The surface that this binder covers on citrate lyase holo-[acyl-carrier protein] synthase, from Eubacteriales, runs from a helix bearing both nonpolar and charged side chains, across a glycine-proline loop, to a short stretch rich in serine and arginine. The binder is a three-helix miniprotein of 65 residues. No design here was made or assayed, so structures and outcomes alike are computed predictions.

Target sequence: MNDPFNIPAASTALQVELTDMLEARERRARIQEQLLSAHGLPVISFTMNIPGPVKLLPHVTEAFQESLAAVENALSRRGLAIICRESIREKTGWEEFLCVRASPESLKRITVEIEERDPVGRLCDLDVIRPDGSKVSREDIGFPGRKCLLCGEPAHACSRSRRHSVEELTGEIERILQGRYGK

Starting binder: MSEEDRELLAFVMEEYRDDPEMQAALRRLEEQLERGGEEARRTLNYAGERAEARAERRRRRGRRR

This is the structural model for those sequences.
């Protein structure tokens, strides 16, 4: 029951195979490259950071839509124009790509603020890609790196050492989503 | 690309050694890992979890002999 790779038959249709996830990653890279090449402007690439074989957990699409609205509102408040956008709505996870007339660094400040605003924001992965294809890091704009959802240590160190199980991470994510969006 | 990432990628590639499409996809992931990036590492971690689950299922079938 608690093995994320031994899921009941009803949820098997939602499970993402490794091949599907690798293909989704390739598609994301292609869309980023196409938008950068067509416009010469930075791209915000938005995904939800969900571990395990089921990406479309209960309420995750509500979290996605609310967070995307937060990004759009933050851009609008600053008079920043979205020139083009692309959307992916697949079982591998929902994605949004926004090509924006702004400096990459100013966009990264906005995305970090949204990622740090609340527990749902911490589930978001809002990458900013420069016209040359490089990603803006938090360190590039003087911010500390992301913290682990469970222990507060640097997220990349926890992920590299695989300190927390998929089950533990998924449980915390589900708790966050249920707390925000459940009745 | 860290030594931990190289070790994990090698394990995944070995587990899927008989799958040419998977090998090609993993080589492309390797290219992204060489350039660095948290997203590429998260993808590698997912691949590692799938490979370990696959290897564990294989070990369980072998013990039933």
């Amino acid at each position: 029951m608690n093995d994320p790779f031994n899921i009941p038959a009803a949820s098997t249709a939602l499970q993402v195979e490794l091949t599907d996830m690798l293909e989704a990653r390739e598609r994301r890279a292609r869309i980023q490259e196409q938008l950068l090449s067509a416009h010469g402007l930075p791209v915000i690439s938005f995904t939800m950071n969900i571990p395990g074989p089921v990406k479309l957990l209960p309420h995750v699409t509500e979290a996605f839509q609310e967070s995307l609205a937060a990004v759009e509102n933050a851009l609008s408040r600053r008079g920043l124009a979205i020139i083009c956008r692309e959307s992916i709505r697949e079982k591998t996870g929902w994605e949004e790509f926004l090509c924006v007339r702004a400096s990459p660094e100013s966009l990264k400040r906005i995305t970090v603020e949204i990622e740090e605003r609340d527990p749902v924001g911490r589930l978001c992965d809002l990458d900013v890609i420069r016209p040359d294809g490089s990603k803006v890091s938090r360190e590039d704009i003087g911010f500390p790196g992301r913290k682990c959802l469970l222990c507060g240590e640097p997220a990349h160190a926890c992920s590299r050492s695989r300190r927390h199980s998929v089950e533990e991470l998924t449980g915390e994510i589900e708790r966050i989503l249920q707390g925000r969006y459940g009745k | 690309m860290s030594e931990e990432d190289r070790e994990l990628l090698a394990f995944v590639m070995e587990e899927y050694r008989d799958d040419p499409e998977m090998q090609a996809a993993l080589r492309r992931l390797e290219e992204q890992l060489e350039r660095g990036g948290e997203e590429a590492r998260r993808t590698l971690n997912y691949a590692g979890e799938r490979a370990e689950a696959r290897a564990e299922r294989r070990r369980r079938r072998g013990r039933r002999r």

Each trial mutates the best design so far, called the reference, and is compared with it. Only improvements are carried forward.

In simulations of the complex, the p.Ala25Lys variant is predicted to bind more favorably than the starting design, and it becomes the reference. Alanine at this helix 2 position rests against target Leu22; lysine keeps that contact and reaches target Glu23 as well. Its length, and a positive charge beside an acidic residue, probably account for the gain.

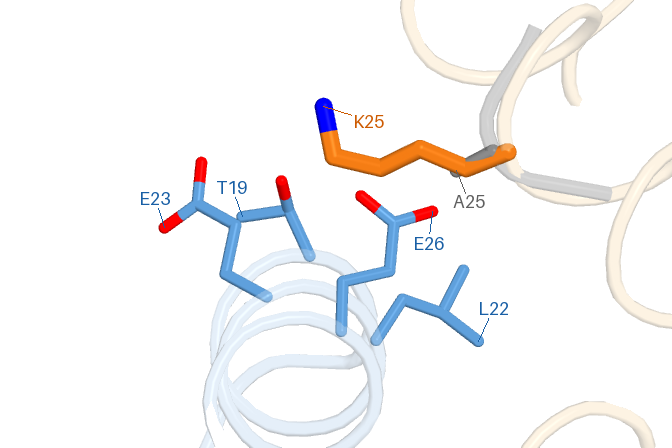
The p.Ala25Lys site, with the old side chain in gray, the new one in orange, and target Thr19, Leu22, Glu23 and Glu26 in blue. Throughout, dashed lines are the polar contacts of just the one model drawn; the discussion ignores those that don't recur across predictions.

For p.Asn45Phe, in helix 3, the model expects binding to fall. Asparagine hydrogen-bonds to target Ser159, backbone included, and to target Arg162. Phenylalanine lies against target Ser159 and Arg160 but cannot replace those bonds, a likely cause of the loss. Target Arg162 also trades its contacts with binder Asp5 and Leu8 for a salt bridge to binder Glu52.

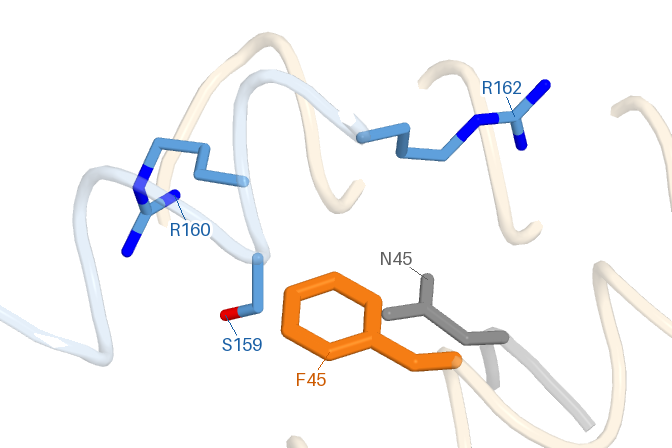
The p.Asn45Phe site with target Ser159, Arg160 and Arg162.

Carrying p.Glu4Asp, in helix 1, the binder is predicted to bind much like the reference. Glutamate only grazes target Arg160, Ser161 and Arg162, and aspartate only Arg162. With the charge preserved, shortening so loosely engaged a side chain seems to cost little.

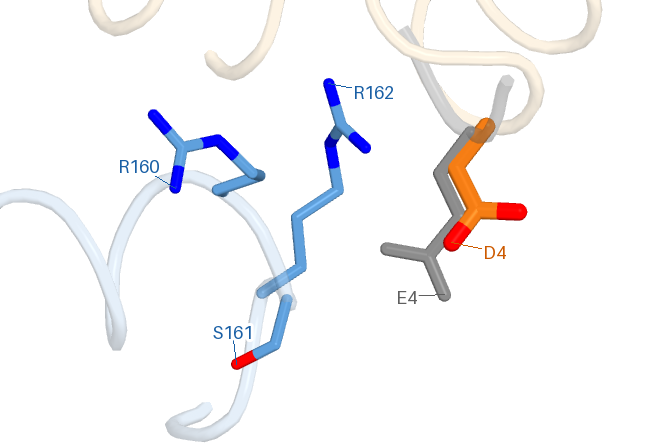
The p.Glu4Asp site with target Arg160, Ser161 and Arg162.

Were the binder to take on p.Asn45Leu, the predicted result would be weaker binding. Leucine is close to asparagine in size, yet it merely brushes target Ser159, and the hydrogen bonds to that residue and target Arg162 are gone. Two nonpolar replacements of different bulk both fare worse, which suggests that the polar amide is what matters.

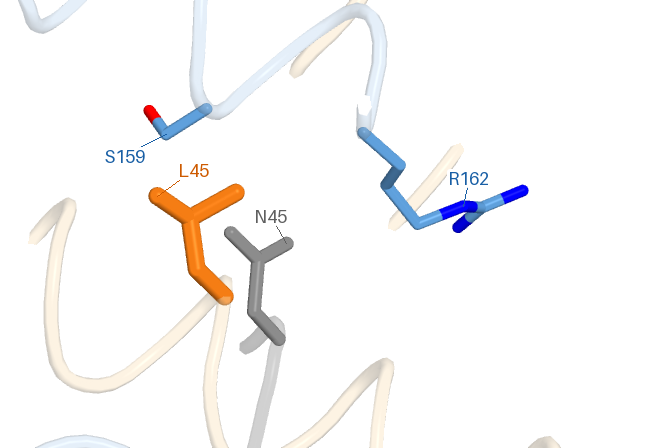
The p.Asn45Leu site with target Ser159 and Arg162.

Once p.Tyr46Phe is introduced into helix 3, the modelled interaction strengthens greatly, and this variant becomes the reference. Tyrosine sits among target Glu17, Leu18, Met21, Gly52, Pro53 and Lys55, hydrogen-bonding to the backbone of target Val16. Phenylalanine keeps all these neighbors and replaces the bond with simple contact. A buried hydroxyl must shed its water, and in this largely nonpolar pocket the hydrogen bond may not repay that cost.

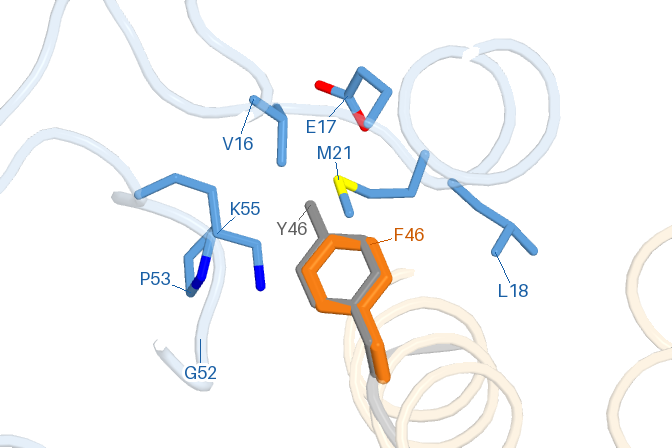
The p.Tyr46Phe site with target Val16, Glu17, Leu18, Met21, Gly52, Pro53 and Lys55.

The p.Glu21Lys variant brings no real gain or loss in predicted binding. Glutamate at this helix 2 position lies near the like charge of target Glu23. Reversing the charge might be expected to help, but lysine finds no lasting partner on the target.

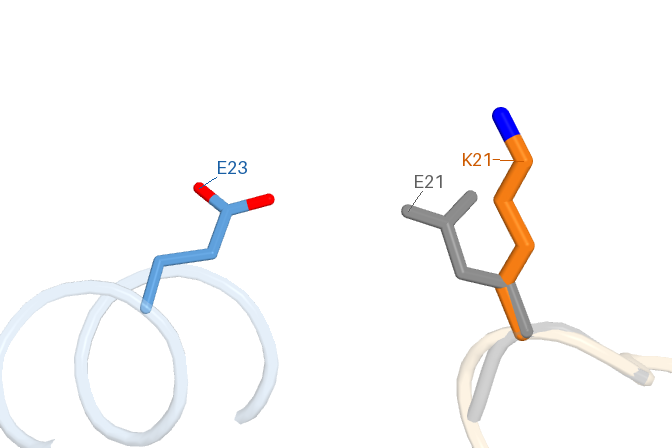
The p.Glu21Lys site with target Glu23.

In simulations, the variant with both p.Ala40Glu and p.Glu49Asn, in helix 3, is predicted to bind about as favorably as the reference. Binder Glu40 forms a salt bridge with target Arg25, which alanine hardly reaches. Binder Asn49 hydrogen-bonds to target Arg162 and rests on target Val166, where glutamate makes only glancing contact. Meanwhile binder Thr43 loses its hydrogen bond to target Arg25, and binder Ser2 and Phe46 also give up contacts, so gains and losses may cancel.

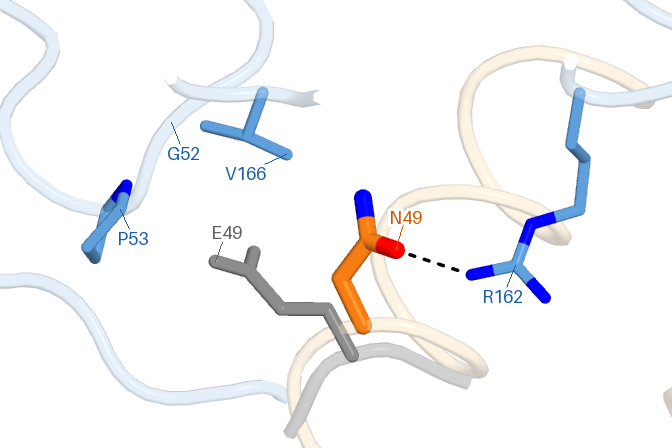
The p.Glu49Asn site with target Gly52, Pro53, Arg162 and Val166.

For p.Ala24Glu, the model expects binding to hold. Neither side chain at this helix 2 position keeps in touch with the target, so the added charge presumably has little to act on.

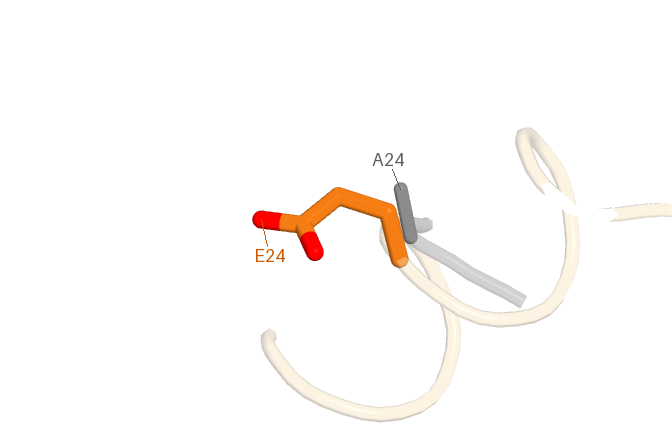
The p.Ala24Glu site, with no target residue near enough to be drawn.

Carrying p.Arg41Met and p.Phe46Tyr, both in helix 3, the binder is predicted to bind worse than the reference. Methionine stays against target Arg160 and removes a like-charge pairing there, but loses touch with target Ser159. Tyrosine regains the bond to the backbone of target Val16 and gives up contact with target Glu17. The earlier trial at position 46 makes the hydroxyl the likely culprit, although the methionine's own effect is not isolated.

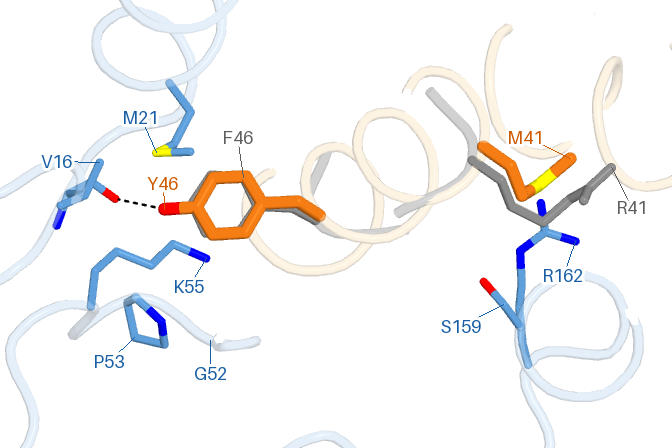
The p.Arg41Met and p.Phe46Tyr sites with target Val16, Met21, Gly52, Pro53, Lys55, Ser159 and Arg162.

Were the binder to take on p.Ala40Asn, computed binding would be essentially unchanged. Asparagine turns alanine's faint contact with target Arg25 into a hydrogen bond, while binder Ser2 leaves target Arg160. Surface hydrogen bonds compete with water, which may be why this one adds so little.

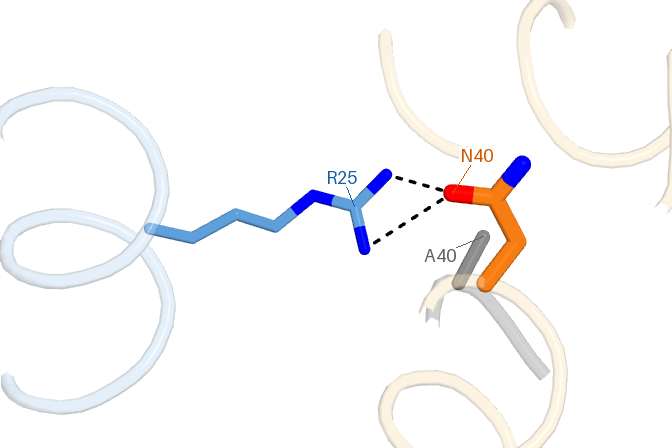
The p.Ala40Asn site with target Arg25.

Once p.Phe46Trp is introduced, the modelled interaction weakens sharply. Tryptophan retains target Met21, Gly52 and Pro53 but loses phenylalanine's contacts with target Val16, Glu17, Leu18 and Lys55. Nearby, binder Arg42 loses a hydrogen bond to target Asn49, and binder Arg50 comes away from target Pro53. The double ring appears too large to seat in the pocket.

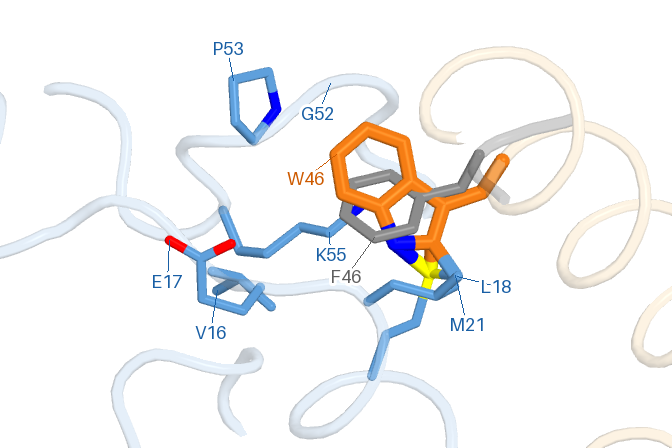
The p.Phe46Trp site with target Val16, Glu17, Leu18, Met21, Gly52, Pro53 and Lys55.

The variant combining p.Glu4Trp and p.Leu26Tyr is one to drop, with far worse predicted binding. In the reference, binder Glu4 skims target Arg160, and binder Leu26, in helix 2, lightly meets target Leu18 and Leu22. The variant cannot be placed reliably on the target, so contacts cannot explain the loss, and neither mutation can be singled out.

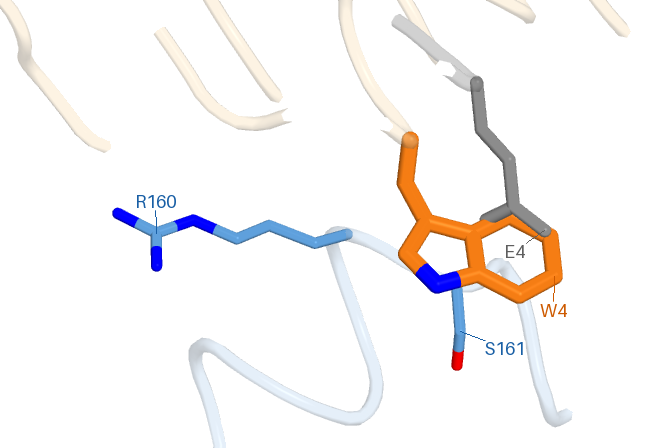
The p.Glu4Trp site with target Arg160 and Ser161.

In simulations, the p.Ser2Asp variant is predicted to bind about as favorably as the reference. Serine, in the binder's N-terminal loop, leans on target Arg160, and aspartate makes a salt bridge with it. An ion pair at a chain end may be too exposed and mobile to count for much.

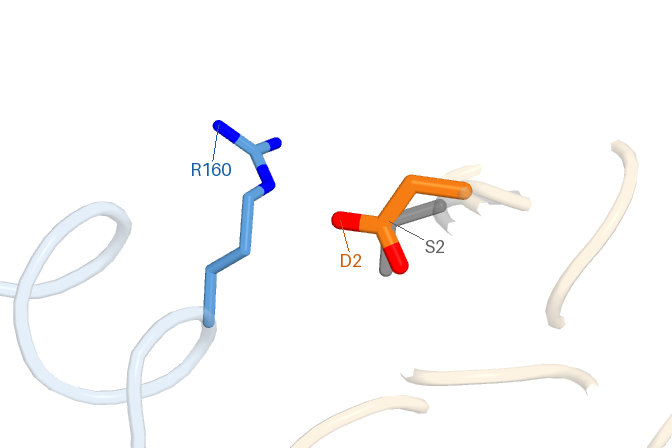
The p.Ser2Asp site with target Arg160.

For p.Gln32Pro in helix 2 together with p.Glu39Asp in helix 3, the model expects binding to rise, and both enter the reference. Proline lies against target Arg25 in place of glutamine's hydrogen bond. Glutamate forms salt bridges with target Arg25 and Arg28, whereas aspartate keeps only the latter. Binder Arg42 and Thr43 lose hydrogen bonds too, but binder Leu26 and Leu29 settle onto target Leu22, and binder Arg28 onto target Glu26. Closer packing of helix 2 plausibly outweighs the lost polar contacts, though the credit cannot be divided between the mutations.

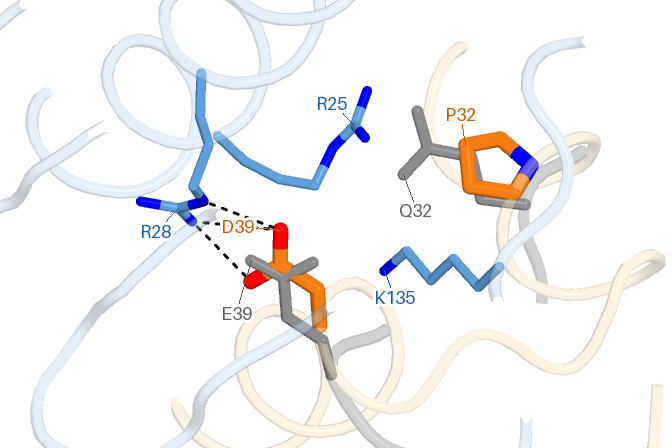
The p.Gln32Pro and p.Glu39Asp sites with target Arg25, Arg28 and Lys135.

Carrying p.Ser2Glu, the binder is expected to bind much like the new reference. Serine now scarcely reaches target Arg160; the longer glutamate lies along it, without evident benefit.

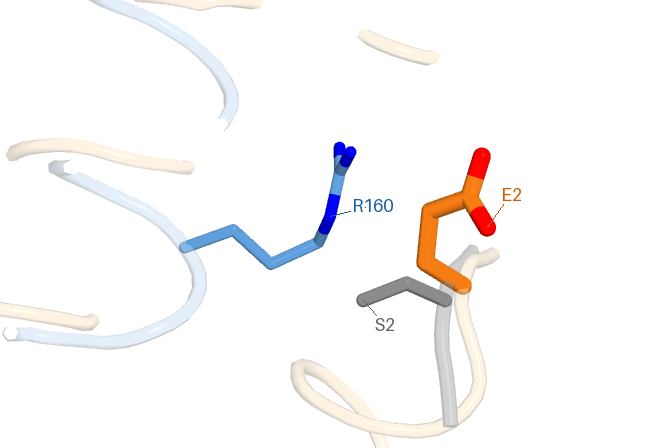
The p.Ser2Glu site with target Arg160.

Were the binder to take on p.Ser2Phe, predicted binding would again stay about level. The ring makes fuller contact with target Arg160 than serine does. Since small polar, acidic and aromatic residues perform alike, this position appears peripheral.

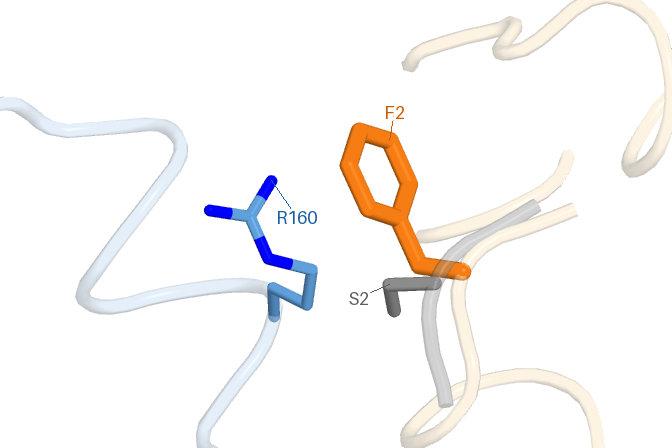
The p.Ser2Phe site with target Arg160.

The best design overall carries p.Ala25Lys, p.Gln32Pro, p.Glu39Asp and p.Tyr46Phe. Its interface is modelled with confidence, and it is predicted to bind far better than the starting design.

Final binder: MSEEDRELLAFVMEEYRDDPEMQAKLRRLEEPLERGGEDARRTLNFAGERAEARAERRRRRGRRR

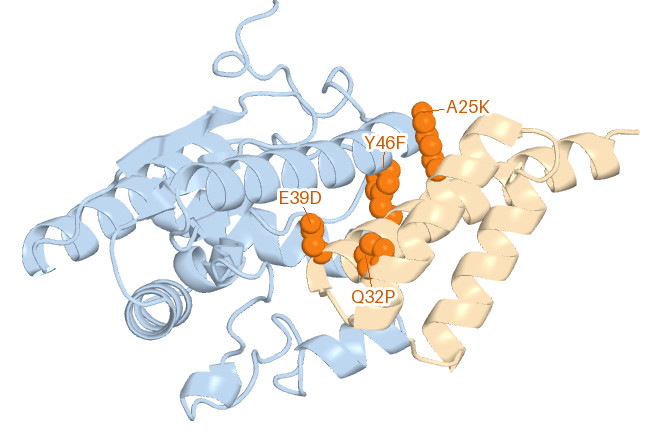
The whole final complex, with the target in pale blue, the binder in pale orange, and the side chains that differ from the start as orange spheres.

Against this target, the predictions favor above all a phenylalanine at binder position 46, filling the pocket formed around target Leu18, Met21, Gly52 and Pro53. Beside it they favor asparagine at 45, which hydrogen-bonds to target Ser159. Along the target's helix they favor lysine at binder position 25, salt-bridged to target Glu23 in the final complex, and the pairing of binder Pro32 and Asp39, with which binder Leu26 and Leu29 close onto target Leu22.

The predictions argue against a hydroxyl or a larger ring at binder position 46, nonpolar replacements at 45, and the combination of Trp4 with Tyr26. They are largely indifferent to the substitutions tried at positions 2, 21, 24 and 40, even those that add a salt bridge or hydrogen bond. Close nonpolar packing, supported by a few well-placed polar groups, appears to suit this surface best.